The target is a MoaD/ThiS family protein from the TACK group.

Target sequence: MVITVNVRFLGIFQRLSGKKFFPLELEDSATVRAVITKLTETFSNEFKEVLVDSQLDDPRPNALILVEGKEISALNGLETEVKESEEIVFVPMVHGG

Starting nanobody, numbered sequentially along its chain: EVQLVESGGGLVQPGGSLRLSCAASGFSLDDIDLIGWVRRAPGKGEELVAYILIDRGQTWYADSVKGRFTISADISKNTAYLQMNSLRVEDTAVYYCARDADPDDPGGAYYYWGQGTLVTVSS

In silico complex, binder last:
């Protein structure tokens, strides 16, 4: 079965994707990891390089990721399950000077 | 002109409390996605302390301040607040109010910042 989640991009992620809100289709039982993979396949290489730390292959150094208002570190991290119609928010991390 | 003006900083003893204010002008808090607080301790990089997603009222706190700090926004006063309780020496920093930058900002900024207000926690 296919589910649809509602991705919300802030800041640089909105600029590089050209979208503030983006409905994303996934298989049921998909995780945040699957969301990340699908997004990097959907948008430009520049978007991917800003979202995913190339050394760690991990978005968390570059983004706070919220599932229904809760940041994934308080859930199951990248293995957090996403469900139909849930909102997934990408907030750019703050970088030092 | 977009402006964020922080106030309420000062010198306080460990265990004390302060309330920071961020007065916004040139835009309404209703018109942005996020307002929050960033701090910069001497010789250190910037740390996102707390934010609120305006349209949802959802809040987030860094683990270092969770349970001690509370962010809020008063739309009618166009002002955001950070209530800081049980302050510790490691909370000493310049605190900046920040909002999400416009996506088409010609400078490519991620966030717009205020001037900062100094919080010093020392016995």
């Amino acid at each position: 079965m296919v589910i649809t989640v509602n991705v919300r991009f802030l800041g640089i992620f909105q600029r590089l994707s050209g979208k503030k809100f983006f409905p994303l289709e996934l298989e049921d039982s998909a995780t945040v990891r699957a969301v990340i993979t699908k997004l990097t396949e959907t948008f430009s290489n520049e978007f991917k390089e800003v979202l995913v730390d190339s050394q760690l292959d991990d978005p968390r150094p570059n983004a706070l990721i919220l599932v229904e208002g809760k940041e994934i570190s308080a859930l199951n991290g990248l293995e957090t399950e996403v469900k139909e119609s849930e909102e997934i928010v990408f907030v750019p991390m703050v970088h030092g000077g | 002109e977009v402006q964020l003006v922080e106030s309420g900083g000062g010198l306080v003893q460990p265990g004390g409390s302060l309330r920071l204010s961020c007065a916004a002008s040139g835009f309404s808090l209703d018109d942005i996605d996020l307002i929050g607080w960033v701090r910069r301790a001497p010789g250190k990089g910037e740390e996102l302390v707390a934010y609120i997603l305006i349209d949802r009222g959802q809040t987030w706190y860094a683990d270092s301040v969770k349970g001690r700090f509370t962010i809020s926004a008063d739309i009618s006063k166009n002002t955001a607040y950070l209530q800081m309780n049980s302050l510790r020496v490691e909370d000493t920093a310049v605190y900046y109010c920040a909002r999400d930058a416009d996506p088409d900002d010609p400078g490519g900024a991620y966030y717009y910042w205020g001037q900062g207000t100094l919080v010093t926690v020392s016995s």

All structures and effects on binding described here are computed, not measured.

## Design 1: Y51E/Y111N

In the binder, Tyr51 of CDR2 rests against target Leu66, while Tyr111 of CDR3 touches target Val94 and hydrogen-bonds to the Pro92 backbone. Binding-wise, the Y51E/Y111N variant is predicted to be severely impaired. No reliable pose emerges, probably because smaller polar side chains cover these hydrophobic residues poorly. The starting nanobody remains the parent sequence, which changes only when a design improves on it.

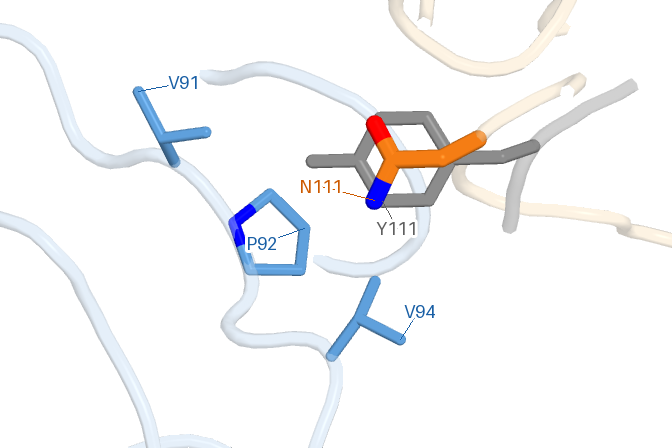
Y111N is shown with the old side chain in gray, the new one in orange, and target Val91, Pro92 and Val94 in blue. Throughout, dashed lines are the polar contacts of just the one model drawn; a bond that most other predictions lack is treated as absent in the text.

## Design 2: R56T/D102W

Binder Arg56 in CDR2 pairs with target Glu87 but lies near the like-charged Arg8; Asp102 in CDR3 has no steady partner. The prediction marks R56T/D102W as a better binder, and it becomes the parent sequence. Thr56 only grazes Arg8, while Trp102 lies against target Gly11, Gln14 and Arg15. Relief of repulsion, added aromatic contact or both may outweigh the lost salt bridge.

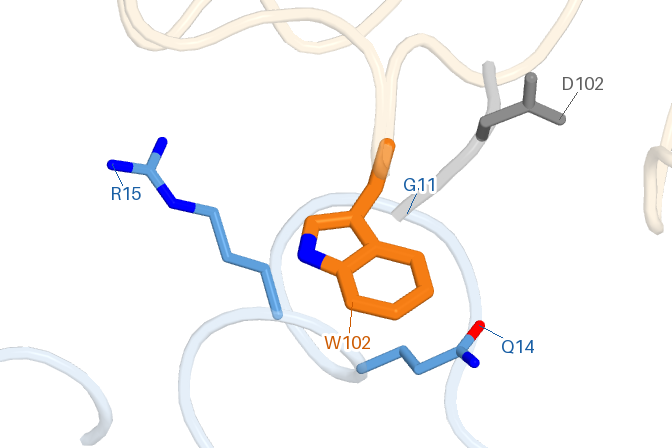
D102W appears beside target Gly11, Gln14 and Arg15.

## Design 3: D33E/D105G

Asp33 in CDR1 forms salt bridges with target Arg8 and Lys20 and touches Leu10; Asp105 in CDR3 brushes target Arg15. In the model, D33E/D105G binds far less strongly than the parent sequence. Its placement is uncertain. Glutamate keeps the charge, so its extra length, or the flexibility of glycine, may be responsible.

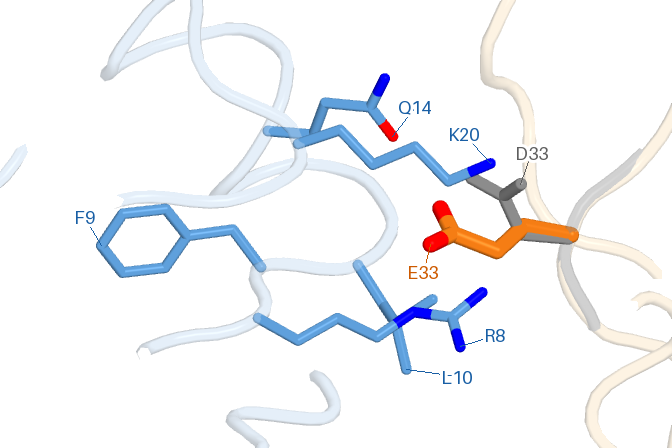
D33E is overlaid on the parent pose near target Arg8, Leu10 and Lys20.

## Design 4: D33E/Q58M

The same Asp33 mutation accompanies one at Gln58 in CDR2, which skims target Gly69, Glu87 and Val89. For D33E/Q58M, the computed verdict is greatly weakened binding. Again no dependable complex forms. The shared glutamate comes under suspicion, although it is not tested alone.

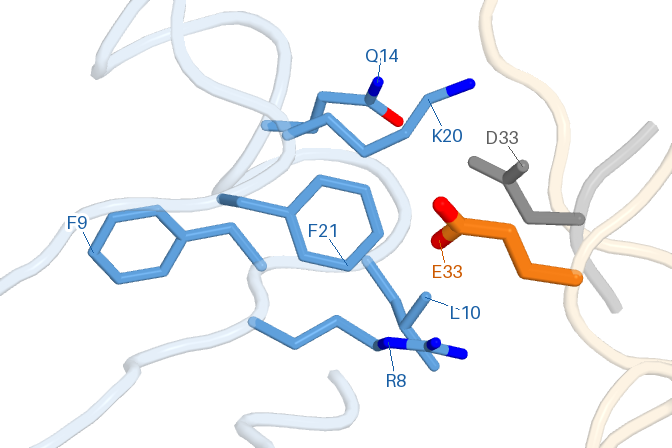
D33E is drawn with target Arg8, Leu10, Lys20 and Phe21.

## Design 5: L53E/P106E

Leu53 in CDR2 meets target Leu10, and Pro106 in CDR3 lightly touches target Arg15. Carrying L53E/P106E, the binder is expected to bind much more weakly. It finds no settled pose, plausibly because burying a carboxylate against leucine is costly, even with basic residues nearby.

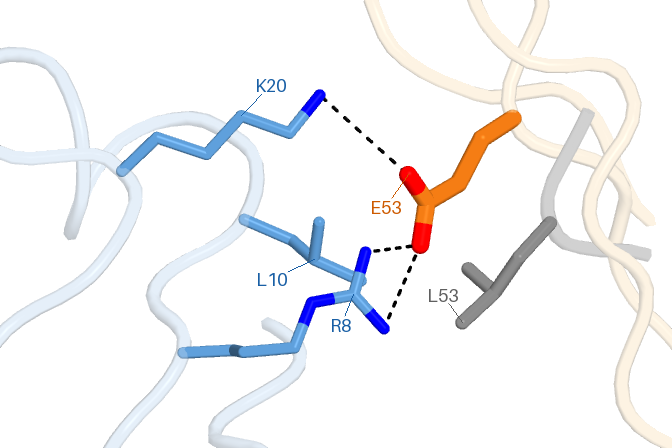
L53E is shown among target Arg8, Leu10 and Lys20.

## Design 6: D105N/Y111A

Binder Asp105 scarcely reaches target Arg15, whereas binder Tyr111 contacts target Pro92 and Val94 and hydrogen-bonds to the former's backbone. Predicted binding of D105N/Y111A is sharply impaired. The pose is unresolved, and removal of the ring and its hydroxyl seems the likelier cause.

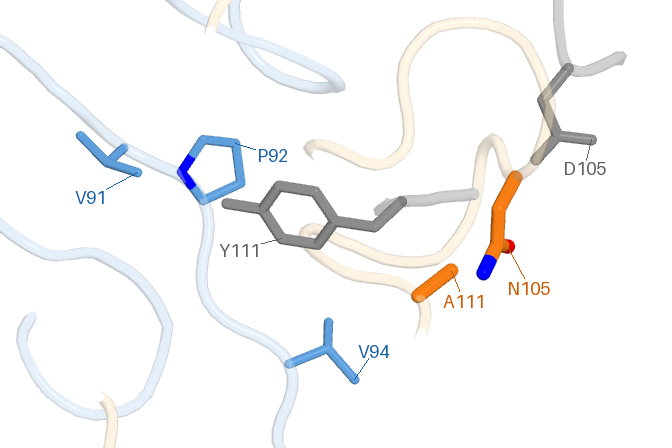
D105N/Y111A appears with target Val91, Pro92 and Val94.

## Design 7: D55E/W102Y

Asp55 in CDR2 pairs with target Arg8, and binder Trp102 covers target Gly11, Gln14 and Arg15. Modelling marks D55E/W102Y as a far worse binder. No convincing pose results. Charge and aromatic character are both preserved, suggesting that size or shape matters at one or both sites.

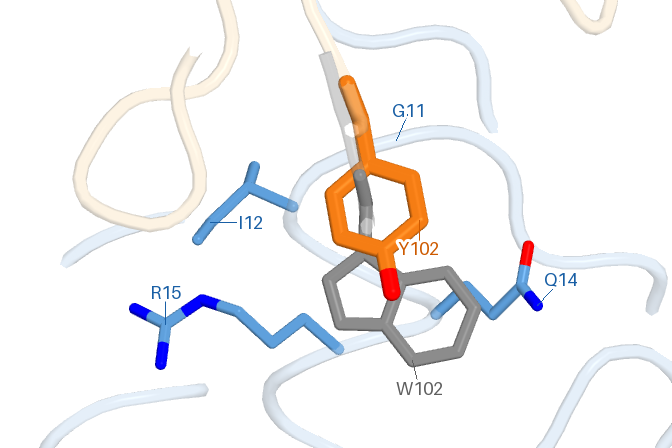
W102Y is drawn beside target Gly11, Ile12, Gln14 and Arg15.

## Design 8: Q58L/Y110F

Binder Gln58 lies at the fringe, near target Gly69, while Tyr110 in CDR3 nestles against target Ile12, Pro92 and His95. The calculation suggests that Q58L/Y110F binds far less strongly than the parent sequence. The variant cannot be placed reliably. The parent's contacts do not explain this, since neither residue shows a hydrogen bond to the target.

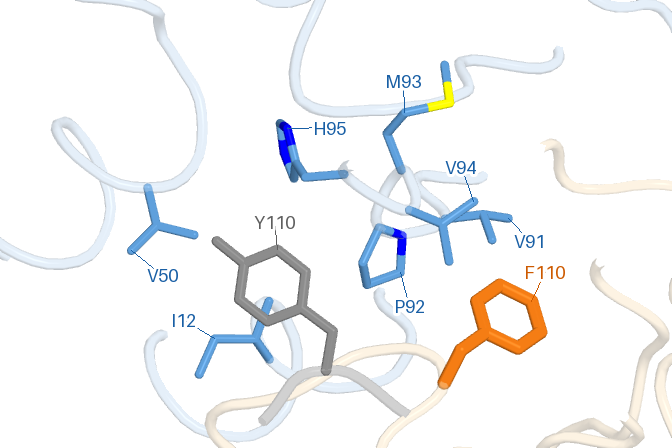
Y110F is overlaid on the parent pose near target Ile12, Pro92 and His95.

## Design 9: D33E/L53I

Binder Asp33 and Leu53 both touch target Leu10, with Asp33 also bridging Arg8 and Lys20. The prediction for D33E/L53I is greatly weakened binding. No clear pose emerges. D33E has now fared badly with three different partners, which strengthens the inference that glutamate is too long here.

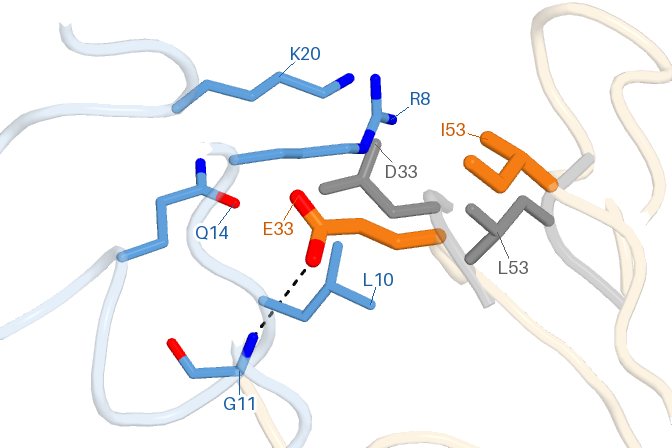
D33E/L53I is shown with target Arg8, Leu10 and Lys20.

## Design 10: W102D/Y111F

Binder Trp102 leans on the target helix at Gln14 and Arg15, and binder Tyr111 hydrogen-bonds to target Pro92. Carrying W102D/Y111F, the binder is severely impaired in predicted binding. Its orientation is uncertain. Phenylalanine lacks the hydrogen-bond donor and aspartate lacks the broad ring, so either loss could contribute.

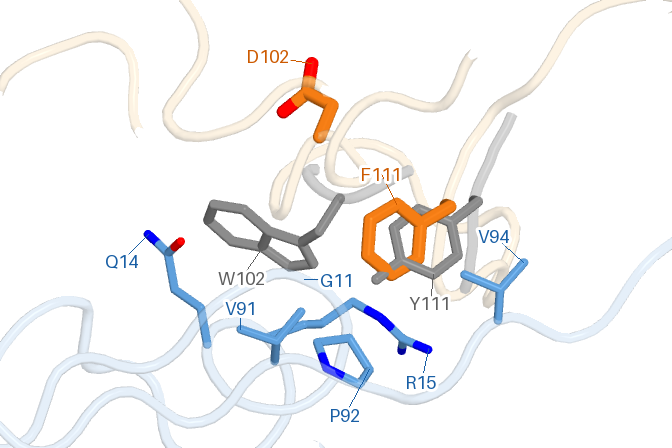
W102D/Y111F appears with target Gln14, Arg15, Pro92 and Val94.

## Design 11: Y51W/D55G

Binder Tyr51 lies against target Leu66 and Val91, while binder Asp55 pairs with target Arg8. In modelled binding, Y51W/D55G is heavily impaired. No trustworthy pose is found. Glycine cannot form the salt bridge, and tryptophan may crowd the hydrophobic patch.

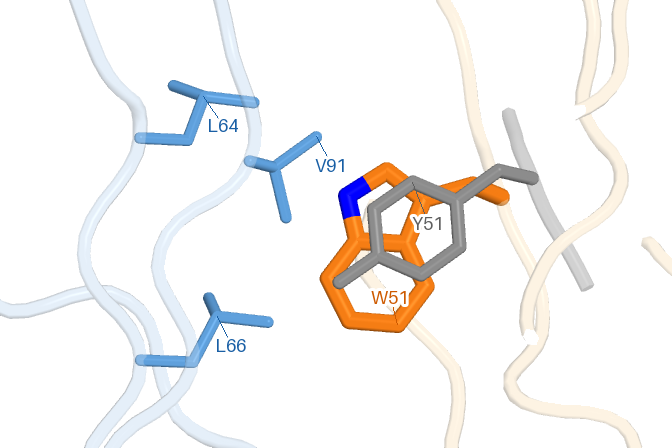
Y51W is drawn against target Leu64, Leu66 and Val91.

## Design 12: D100V/Y111W

Asp100 in CDR3 grazes target Gly11; binder Tyr111 engages target Pro92 and Val94. The calculation marks D100V/Y111W as a better binder, making it the new parent sequence. Val100 contacts Gly11 and Pro92, while Trp111 keeps the backbone hydrogen bond and spans target Val91 and Val94. Elsewhere, binder Pro103 gains contact with target Gln14 and Arg15 as Trp102 loses Gly11 and Arg15. Greater nonpolar coverage with a retained donor may explain the gain, though neither mutation is isolated.

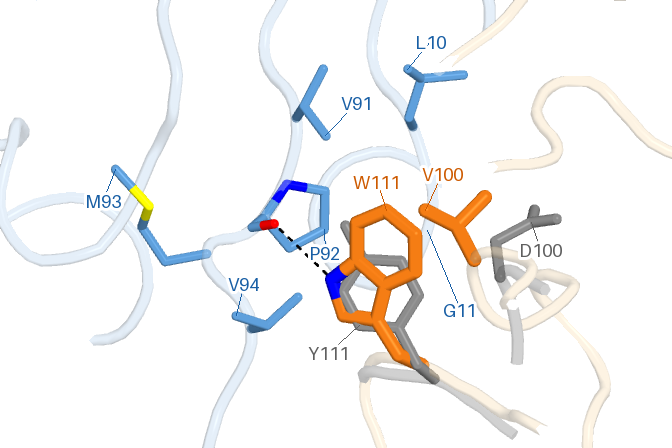
D100V/Y111W is shown with target Gly11, Val91, Pro92 and Val94.

## Design 13: Q58M/W111F

Binder Gln58 skims target Gly69 and Glu87, and binder Trp111 covers target Val91 and Val94 while bonding to Pro92. By prediction, Q58M/W111F binds far less strongly than the parent sequence. Met58 settles against Gly69, and Phe111 touches target Pro92, Met93 and Val94 without the hydrogen bond. Every replacement lacking either the ring or the donor at position 111 has accompanied a loss, suggesting that both matter.

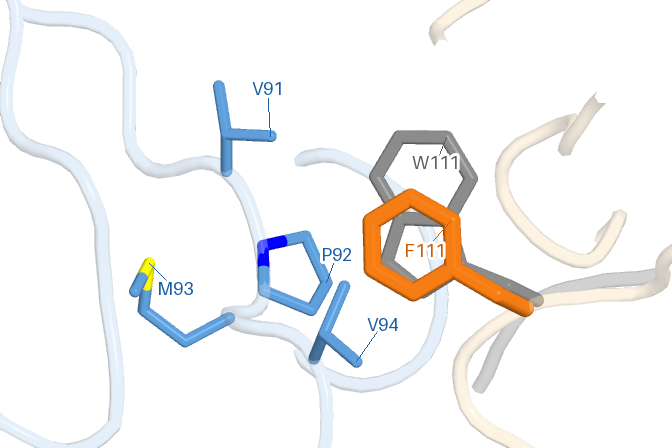
W111F appears beside target Val91, Pro92, Met93 and Val94.

## Design 14: D55S/P103W

Binder Asp55 pairs with target Arg8, and binder Pro103 rests on target Gln14 and Arg15. For D55S/P103W, the computed result is much weaker binding. Ser55 keeps only a hydrogen bond to Arg8, and Trp103 hardly reaches Arg15. Lost charge pairing and a poorer fit to the helix are both plausible causes.

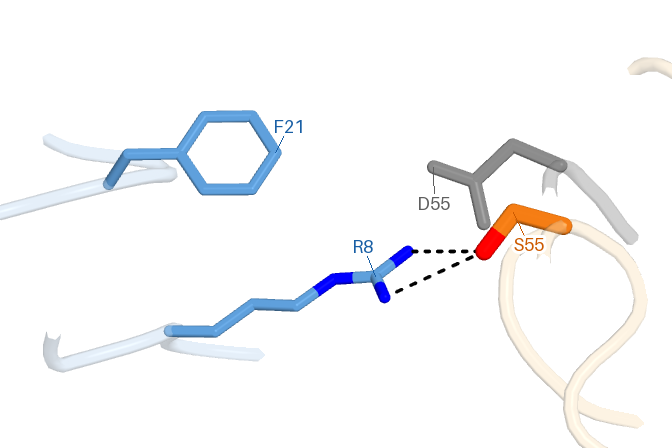
D55S is drawn with target Arg8 and Phe21.

## Design 15: D55E/A101F

Binder Asp55, the partner of target Arg8, changes alongside Ala101 in CDR3, which brushes target Gly11. Carrying D55E/A101F, the binder is expected to be greatly impaired. Glu55 bridges target Arg8 and Lys20, but binder Asp33 loses Arg8, binder Leu34 loses target Val91, and Phe101 adds no contact. The longer acid or the bulky ring may displace neighbouring residues.

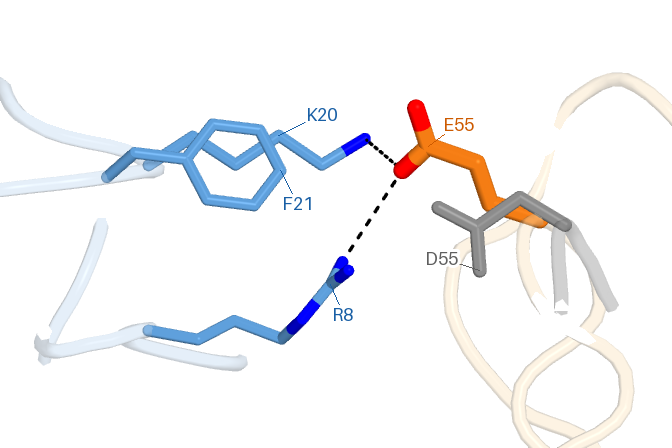
D55E is shown near target Arg8, Lys20 and Phe21.

## Design 16: A101P/G107S

In CDR3, Ala101 and Gly107 make only glancing contact with target Gly11 and Arg15, respectively. Binding-wise, A101P/G107S is predicted to be improved, and it becomes the parent sequence. Pro101 still only grazes Gly11, and Ser107 has no steady partner. Binder Leu34 and Leu48 gain contact with target Leu10 and Val94, respectively, while binder Asp33 retains only Lys20. Direct contacts do not explain the gain; both mutations restrict the backbone and may steady the loop.

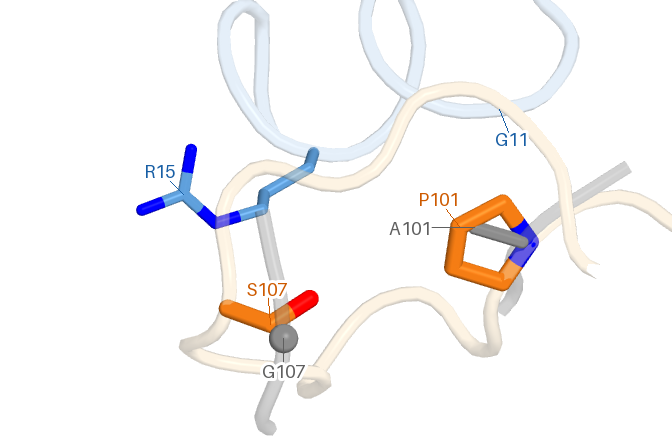
A101P/G107S appears with target Gly11 and Arg15.

## Design 17: L53A/T56V

Binder Leu53 lies across target Arg8 and Leu10, while binder Thr56 just reaches Arg8. The model marks L53A/T56V as a far worse binder. No reliable pose remains, perhaps because alanine is too short to cover the surface that leucine occupies.

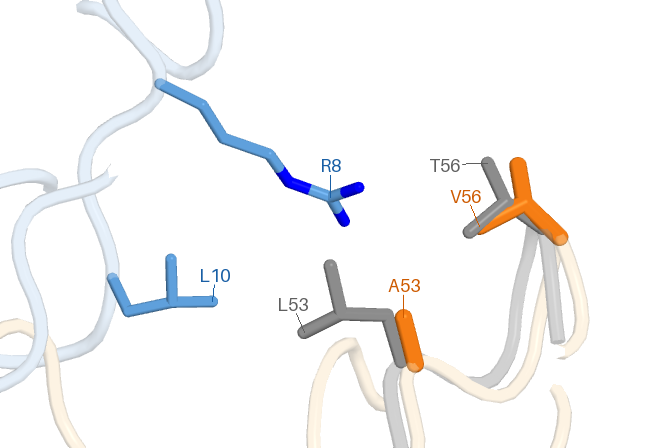
L53A/T56V is overlaid on the parent pose beside target Arg8 and Leu10.

## Design 18: D33G/D105T

Binder Asp33 pairs with target Lys20, and binder Asp105 makes a backbone hydrogen bond to target Arg15. The calculation indicates that D33G/D105T binds far less strongly than the parent sequence. The complex is poorly defined. Removing the charge at position 33 is a likely cause, although threonine could also distort CDR3.

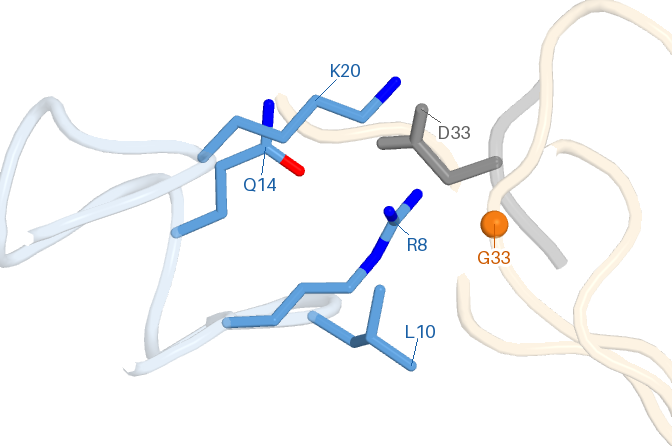
D33G is drawn with target Arg8, Leu10, Gln14 and Lys20.

## What the predictions favor

Design 16 is the best overall, carrying R56T/D100V/A101P/D102W/G107S/Y111W. It has a confidently modelled interface and is predicted to bind far better than the starting nanobody.

Final sequence: EVQLVESGGGLVQPGGSLRLSCAASGFSLDDIDLIGWVRRAPGKGEELVAYILIDTGQTWYADSVKGRFTISADISKNTAYLQMNSLRVEDTAVYYCARVPWPDDPSGAYWYWGQGTLVTVSS

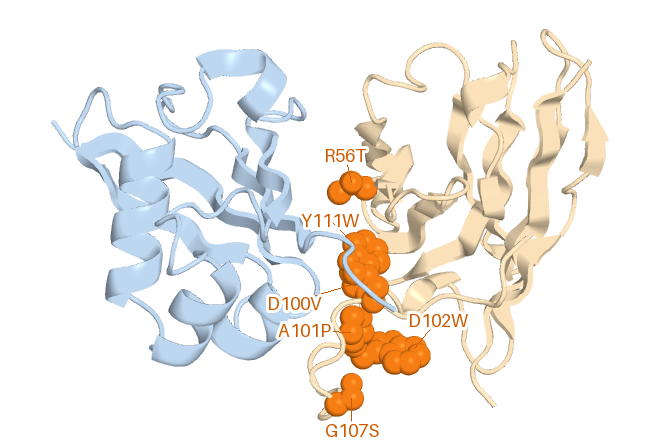
The final complex shows the target in pale blue and the binder in pale orange, with side chains that differ from the start as orange spheres.

The predictions favor short acidic side chains at binder positions 33 and 55, facing the target's basic Arg8 and Lys20, with neutral threonine preferred to arginine at nearby position 56. Nonpolar contacts adjoin these charges: binder Leu34 and Leu53 cover target Leu10, binder Tyr51 and Trp60 share the patch of target Leu64, Leu66 and Val91, and framework Leu48 meets target Val94.

In CDR3, they favor an aromatic hydrogen-bond donor at position 111, directed at the target's Pro92 backbone, and tyrosine at 110 against target Ile12 and Val50. Binder Val100, Pro103 and Asp105 follow target Gly11, Gln14 and Arg15, possibly helped by a less flexible loop.

They disfavor lengthening or neutralizing the acids at 33 and 55, charging or reshaping the residues at 51 and 53, and removing the ring or donor at 111. Because every design changes two residues, each single-position preference is an inference, best supported at positions 33, 55 and 111.